Scientist: An arginine juts from a strand of our target, a BrnT family toxin from an unclassified Martelella, at a site that also takes in a helix and some loops.

The target sequence, possibly one domain of the protein, is MKFEWDRAKSQRNQEKHGISFEDACRIFEGPVLTKRDDRFDYGEARFTSIGSIENLLIIVVVHTDRNGRTRLISARRANRRERALFNDAIKRKT

The starting nanobody is QVQLVETGGGLVQPGGSLRLSCTASGFDISYYSMTWYRQAPGKQRELVAVITRNGDFTNYTDSVRGRFTISRDNTKNMVYLQMNSLKPEDTAVYYCNVFMDDSWGQGTQVTVSS

Modelled complex:
């Protein structure tokens, strides 16, 4: 999978959310749960994906997929509901 | 306009099999991870199975693992749940949904009874 992003956006995302896009793209090394982001007409399809980094941090990444590349737009920590949904779907619980 | 319709439920004896289908209209499921949930009378709705957009990852609740198989056909805009070795405790209304959506269709009733 090939990634791209605006370096200035990655730096701002690190300052605002504590997550660089270099780290955020690592969620795609494992299973991700994806939905289309329909909040606005962005002129192209946008997606929200939830995944984890090394089974520790669950993050939400907004991205587009075009020209064979995944362009990262934003990344943040998952909230309580998002973590519960991800854990229920991906992790086994008794 | 946007709709998911579950079909394939019915009455079956323990040990039997059913195949549920979920037909999507008004949107393209290839953009979404998809789920099956079930709800038995008087119980909370529970996740049964999940499948990623392209089908490269699936997962199941422990009580159905090894007996149920989720699959999808994005070209037909459909999701399936193959249910084998059915047990009375599998009796429930089964719902198909996109991941993280809060709206639900009518579902399809599965009844496993001797």
């Amino acid at each position: 999978m090939k990634f791209e992003w605006d370096r200035a956006k990655s730096q701002r995302n690190q300052e605002k959310h504590g997550i660089s896009f270099e780290d955020a793209c690592r969620i795609f090394e494992g299973p991700v749960l994806t939905k289309r982001d329909d909040r606005f007409d962005y002129g192209e399809a946008r997606f929200t994906s939830i995944g984890s980094i090394e089974n520790l941090l669950i993050i939400v990444v907004v991205h587009t997929d075009r020209n064979g590349r995944t362009r990262l737009i934003s990344a943040r920590r998952a909230n309580r509901r998002e973590r519960a949904l991800f854990n229920d779907a991906i992790k086994r619980k008794t | 306009q946007v709709q998911l319709v579950e079909t394939g439920g019915g009455l079956v004896q323990p040990g039997g099999s059913l195949r549920l289908s979920c037909t999507a209209s008004g949107f393209d499921i290839s953009y979404y991870s998809m789920t099956w949930y079930r709800q038995a009378p008087g119980k909370q709705r529970e996740l049964v199975a999940v499948i990623t957009r392209n089908g490269d990852f699936t997962n199941y609740t422990d009580s159905v693992r090894g007996r149920f198989t989720i699959s999808r056909d994005n070209t037909k805009n459909m999701v399936y749940l193959q249910m084998n070795s059915l047990k009375p405790e599998d009796t429930a209304v089964y719902y198909c949904n996109v991941f993280m959506d809060d709206s639900w269709g009518q579902g399809t009733q599965v009844t496993v009874s001797s």

Numbering is sequential along each chain, not by an antibody scheme. How does the nanobody sit?

Colleague: Every structure and outcome here is computed, not measured. The binder's CDR1 lies along the target strand from Leu33 to that arginine, Arg36. CDR2 reaches target Pro31, Thr34, Ala89 and Ile90, while in CDR3 Phe99 rests against target Leu33, Ile50 and Leu85.

Scientist: What do Tyr32→Thr and Ser33→Tyr do in CDR1?

Colleague: They bring a large predicted loss, and the design cannot be placed reliably. Tyr32 lay against target Lys35 and Arg36 and hydrogen-bonded to Asp38; Ser33 touched target Leu33 and hydrogen-bonded to the Thr34 backbone. Either replacement could be responsible.

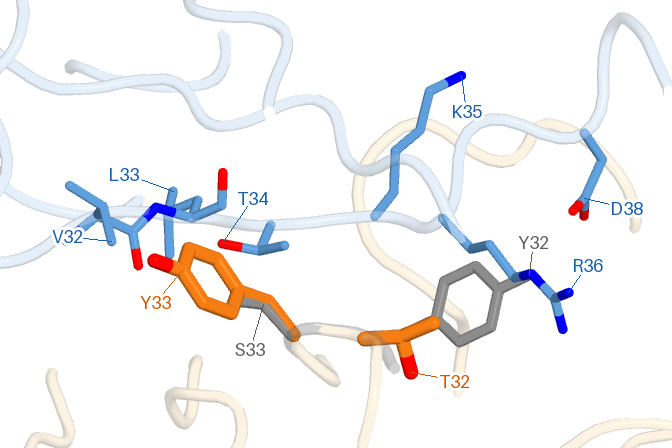
Tyr32→Thr and Ser33→Tyr overlaid on the earlier pose near target Leu33, Thr34 and Arg36, with old side chains gray, new ones orange and target residues blue. Only one of the repeated predictions is pictured each time, with dashes for its possible hydrogen bonds; the text follows the consensus of the predictions, so the two can differ.

Scientist: And Thr52→Ile with Arg53→Ile, in CDR2?

Colleague: A predicted loss. Position 52 only grazes target Val32 either way. Ile53 keeps arginine's contact with target Thr34 but misses Phe47, so shorter reach may contribute.

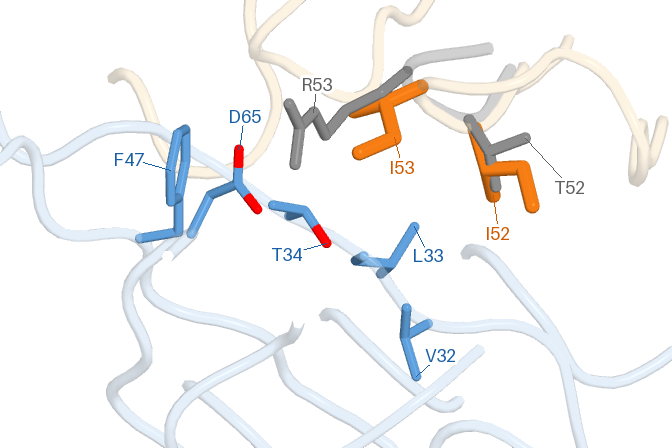
Thr52→Ile and Arg53→Ile near target Val32, Thr34 and Phe47.

Scientist: How about Asn54→Asp in CDR2 with Met100→Gly in CDR3?

Colleague: That is a predicted gain, and both enter the running best. Neither residue at 54 makes lasting contact. Met100 lay against target Ile50 and Leu85, whereas glycine just brushes Arg81 and Leu85. The contacts don't explain the gain, and neither replacement can be credited alone.

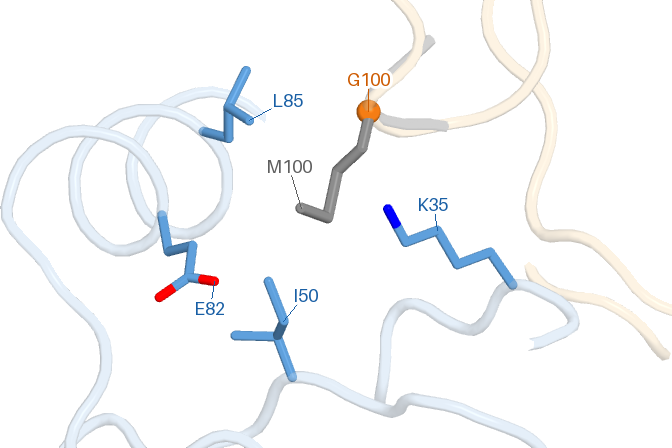
Met100→Gly near target Ile50 and Leu85.

Scientist: From there, Tyr32→Trp and Gly100→Lys?

Colleague: The predicted loss is large, with no dependable placement. Tryptophan may fit poorly where tyrosine met target Lys35, Arg36 and Asp38, or lysine may be unwelcome near the target's positive Arg81.

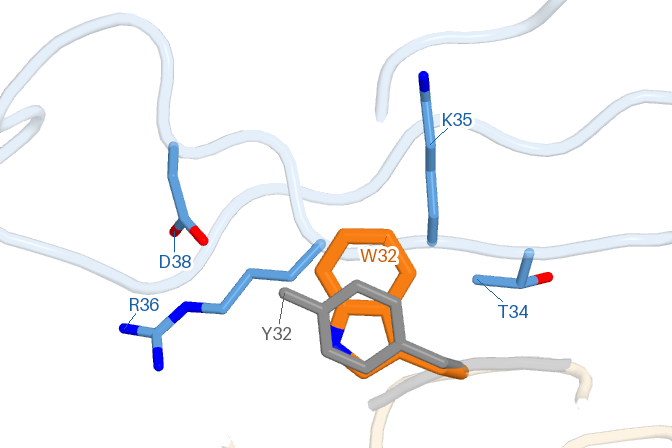
Tyr32→Trp overlaid on the earlier pose near target Lys35, Arg36 and Asp38.

Scientist: What about Tyr31→Asp in CDR1?

Colleague: It gives a predicted gain and joins the running best. Aspartate still lies against target Arg36 and Phe47, but a salt bridge to Arg36 replaces tyrosine's backbone hydrogen bond with it. That charge pairing is the likely benefit.

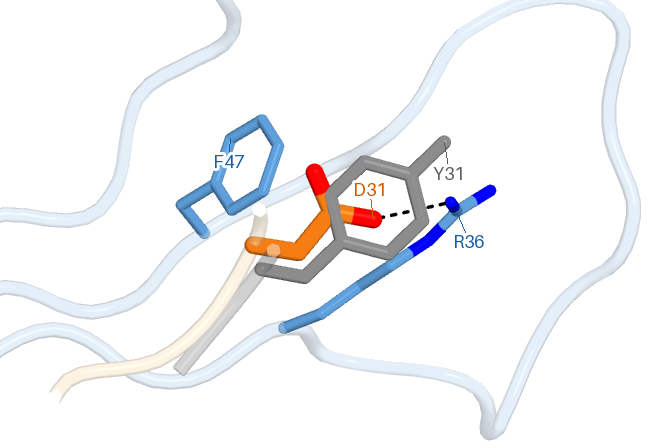
Tyr31→Asp beside target Arg36 and Phe47.

Scientist: Then Asp31→Asn, with Phe57→Tyr in CDR2?

Colleague: A large predicted loss follows. Neutral asparagine keeps the packing but loses the salt bridge to target Arg36. Tyr57 retains the contacts with target Pro31 and Ile90 and adds a hydrogen bond to the Ile90 backbone. I suspect the missing charge, though the replacements aren't separated.

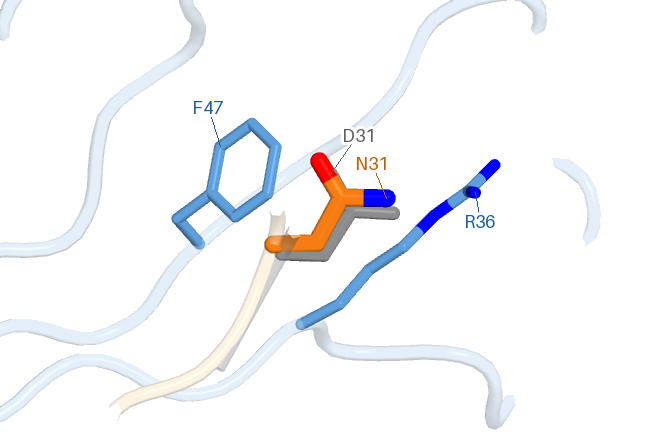
Asp31→Asn beside target Arg36 and Phe47.

Scientist: What does Gly100→Ile do alone?

Colleague: It produces a predicted loss. Isoleucine rests on target Leu85, which glycine only skimmed, and binder Asp102 regains a salt bridge to target Arg81 that the starting design had. Those additions don't explain the result; perhaps the loop settles better without a side chain here.

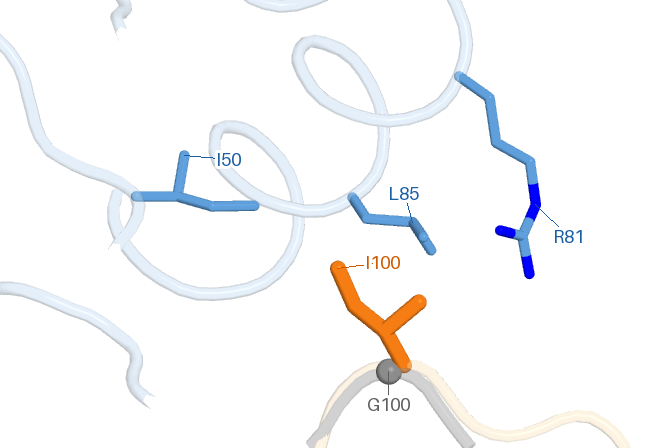
Gly100→Ile near target Ile50, Arg81 and Leu85.

Scientist: And Val50→Ala with Asn59→Tyr, in CDR2?

Colleague: The pair shows a large predicted loss and leaves the pose uncertain. Val50 touched target Ala89, and Asn59 hydrogen-bonded to the backbone of Ala89 and Ile90. Alanine offers less packing and tyrosine lacks the amide, so both could contribute.

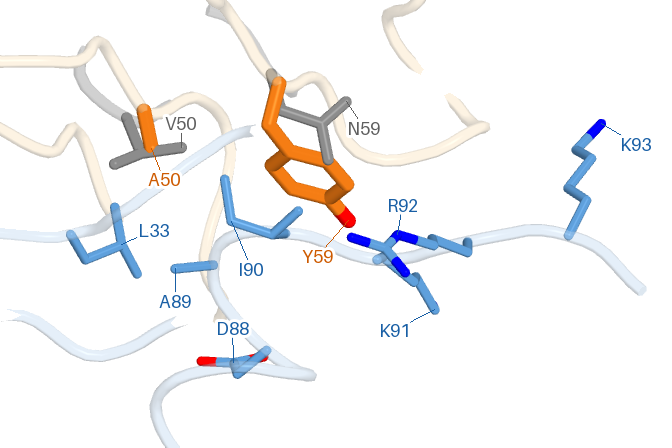
Val50→Ala and Asn59→Tyr near target Ala89 and Ile90.

Scientist: What happens with Ser33→Glu?

Colleague: There is a large predicted loss, without a trustworthy pose. Serine bonds to the target's Thr34 backbone through both its own backbone and its hydroxyl. A long, charged side chain probably cannot reproduce that close fit.

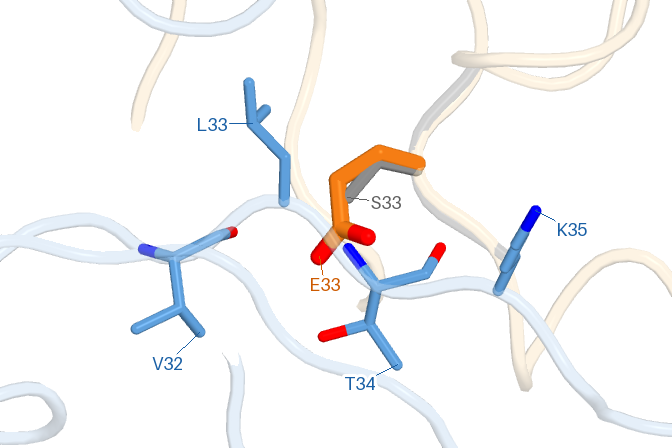
Ser33→Glu overlaid on the earlier pose near target Leu33, Thr34 and Lys35.

Scientist: And Ser33→Ile?

Colleague: Again a large predicted loss, and the placement is unresolved. Isoleucine might seem to suit the target's hydrophobic Leu33, but it adds bulk and has no hydroxyl to offer Thr34.

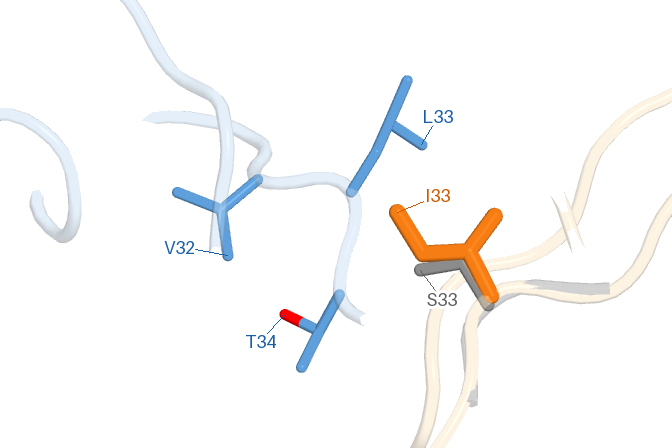
Ser33→Ile overlaid on the earlier pose near target Leu33 and Thr34.

Scientist: What about Arg53→Lys with Thr58→Arg, in CDR2?

Colleague: The prediction is essentially unchanged, so the running best stays. In that design, Arg53 touches target Thr34 and forms a salt bridge with Asp65. Lysine keeps only the Thr34 contact, and position 58 has no persistent partner either way. The bridge may be dispensable, unless Arg58 compensates indirectly.

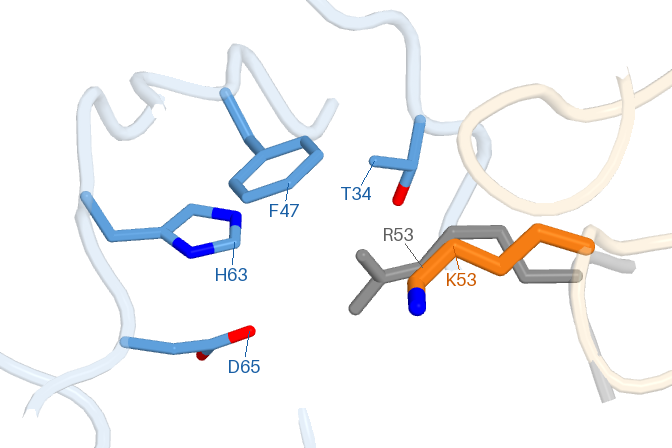
Arg53→Lys near target Thr34 and Asp65.

Scientist: How does Ser33→Ala fare?

Colleague: It suffers a large predicted loss. Alanine preserves the contact with target Leu33 and the backbone-to-backbone bond with Thr34, losing only the side-chain hydrogen bond. That points to the hydroxyl itself, since small size is not enough.

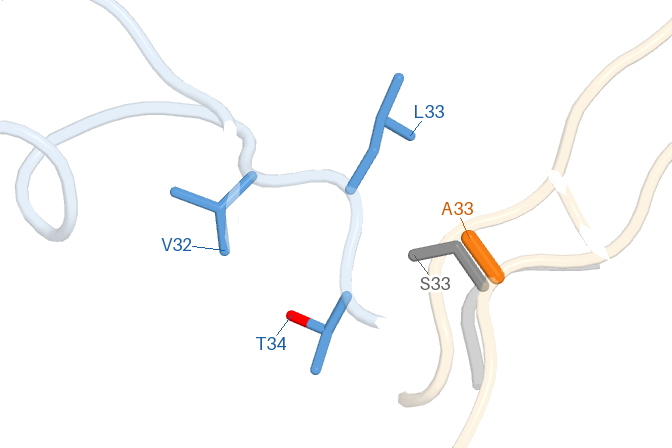
Ser33→Ala beside target Leu33 and Thr34.

Scientist: And Tyr32→Glu?

Colleague: That comes out as a predicted loss. Tyrosine in the running best lies against target Lys35 and Arg36, though no longer bonded to Asp38. Glutamate keeps both contacts and adds a hydrogen bond to the Arg36 backbone, but forms no salt bridge. The ring may cover those long side chains better.

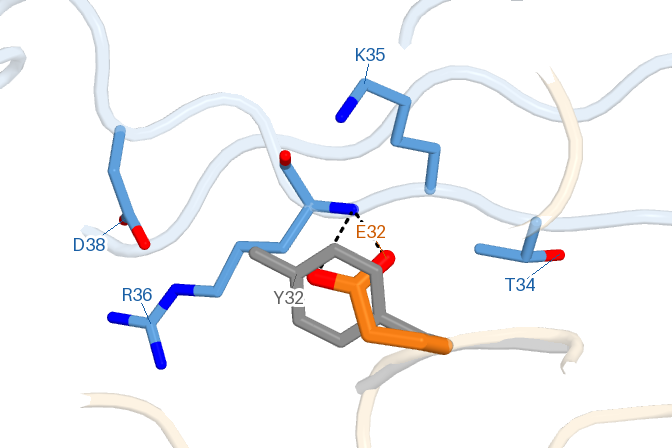
Tyr32→Glu near target Lys35, Arg36 and Asp38.

Scientist: What about Asp31→Glu with Arg53→Tyr?

Colleague: The result is a large predicted loss, with no convincing pose. Glutamate keeps the charge that paired with target Arg36 but is longer, while tyrosine trades the charge facing target Asp65 for a bulky ring. The blame can't be divided.

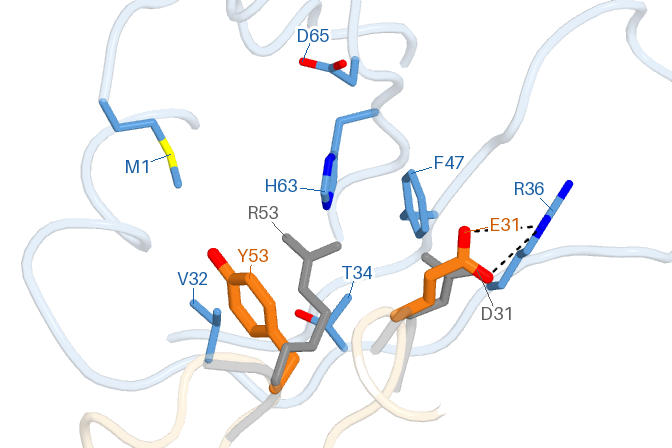
Asp31→Glu and Arg53→Tyr near target Arg36, Phe47 and Asp65.

Scientist: And Ser33→Val?

Colleague: Valine incurs a large predicted loss, and the binder finds no clear position. Like alanine, it lacks serine's hydroxyl for the target's Thr34 backbone, and its branching may also crowd the strand.

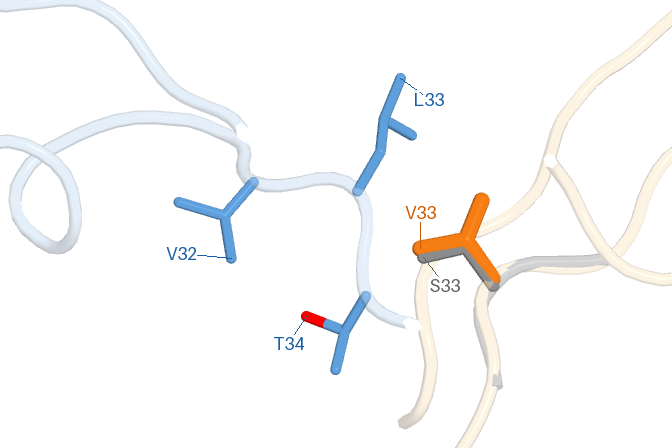
Ser33→Val overlaid on the earlier pose near target Leu33 and Thr34.

Scientist: What do Tyr32→Leu and Ser33→Gly do together?

Colleague: They lead to a large predicted loss and an unreliable pose. Leucine removes the ring lying against target Lys35 and Arg36, and glycine removes the hydroxyl bonded to Thr34. The alanine result suggests the latter could be enough.

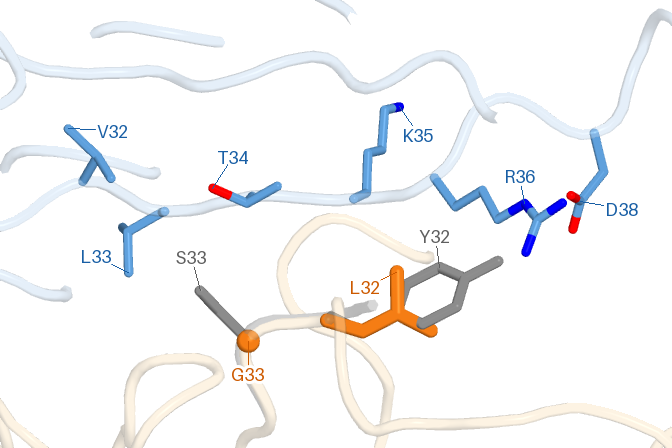
Tyr32→Leu and Ser33→Gly overlaid on the earlier pose near target Thr34, Lys35 and Arg36.

Scientist: And Asn59→Gly?

Colleague: It causes a large predicted loss on its own, leaving the placement in doubt. Glycine has no amide to bond with the backbone of target Ala89 and Ile90, so that grip on the helix end probably helps anchor the binder.

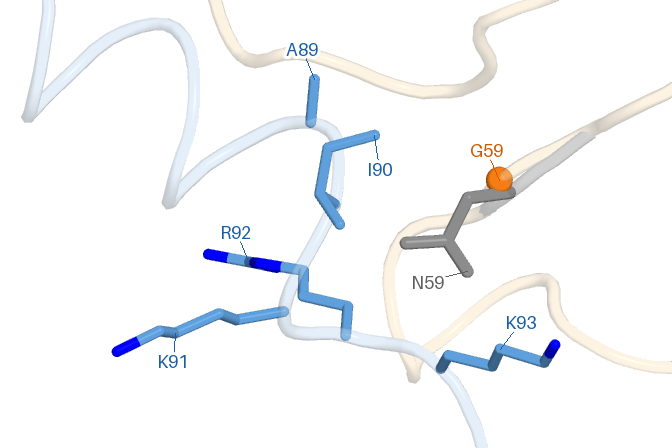
Asn59→Gly overlaid on the earlier pose near target Ala89 and Ile90.

Scientist: Which design is best overall?

Colleague: The one carrying Tyr31→Asp, Asn54→Asp and Met100→Gly. It shows a large predicted gain over the start, and its interface is modelled with confidence.

Its sequence is QVQLVETGGGLVQPGGSLRLSCTASGFDISDYSMTWYRQAPGKQRELVAVITRDGDFTNYTDSVRGRFTISRDNTKNMVYLQMNSLKPEDTAVYYCNVFGDDSWGQGTQVTVSS

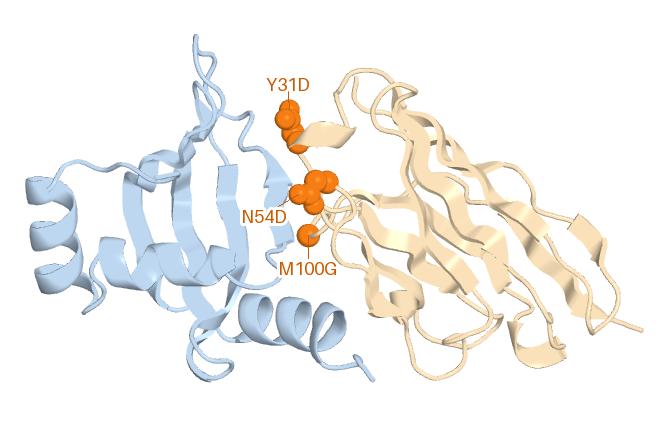
The whole final complex, with the target pale blue, the binder pale orange and the side chains that differ from the start as orange spheres.

Scientist: So what does this target want from a binder?

Colleague: The predictions favor a close fit along its strand: aspartate at binder position 31 to pair with target Arg36, tyrosine at 32 against Lys35 and Arg36, and serine at 33 to bond with the Thr34 backbone. At the helix end, they favor asparagine at 59 for the backbone of target Ala89 and Ile90.

Binder Leu47, Val50, Phe57 and Phe99 supply hydrophobic packing, though none is varied alone. A long, positive side chain appears to suit position 53, and glycine does better than isoleucine at 100. The predictions argue against losing the hydroxyl at 33 or the amide at 59, and against assuming that extra contacts, or an acid beside any basic residue, will help.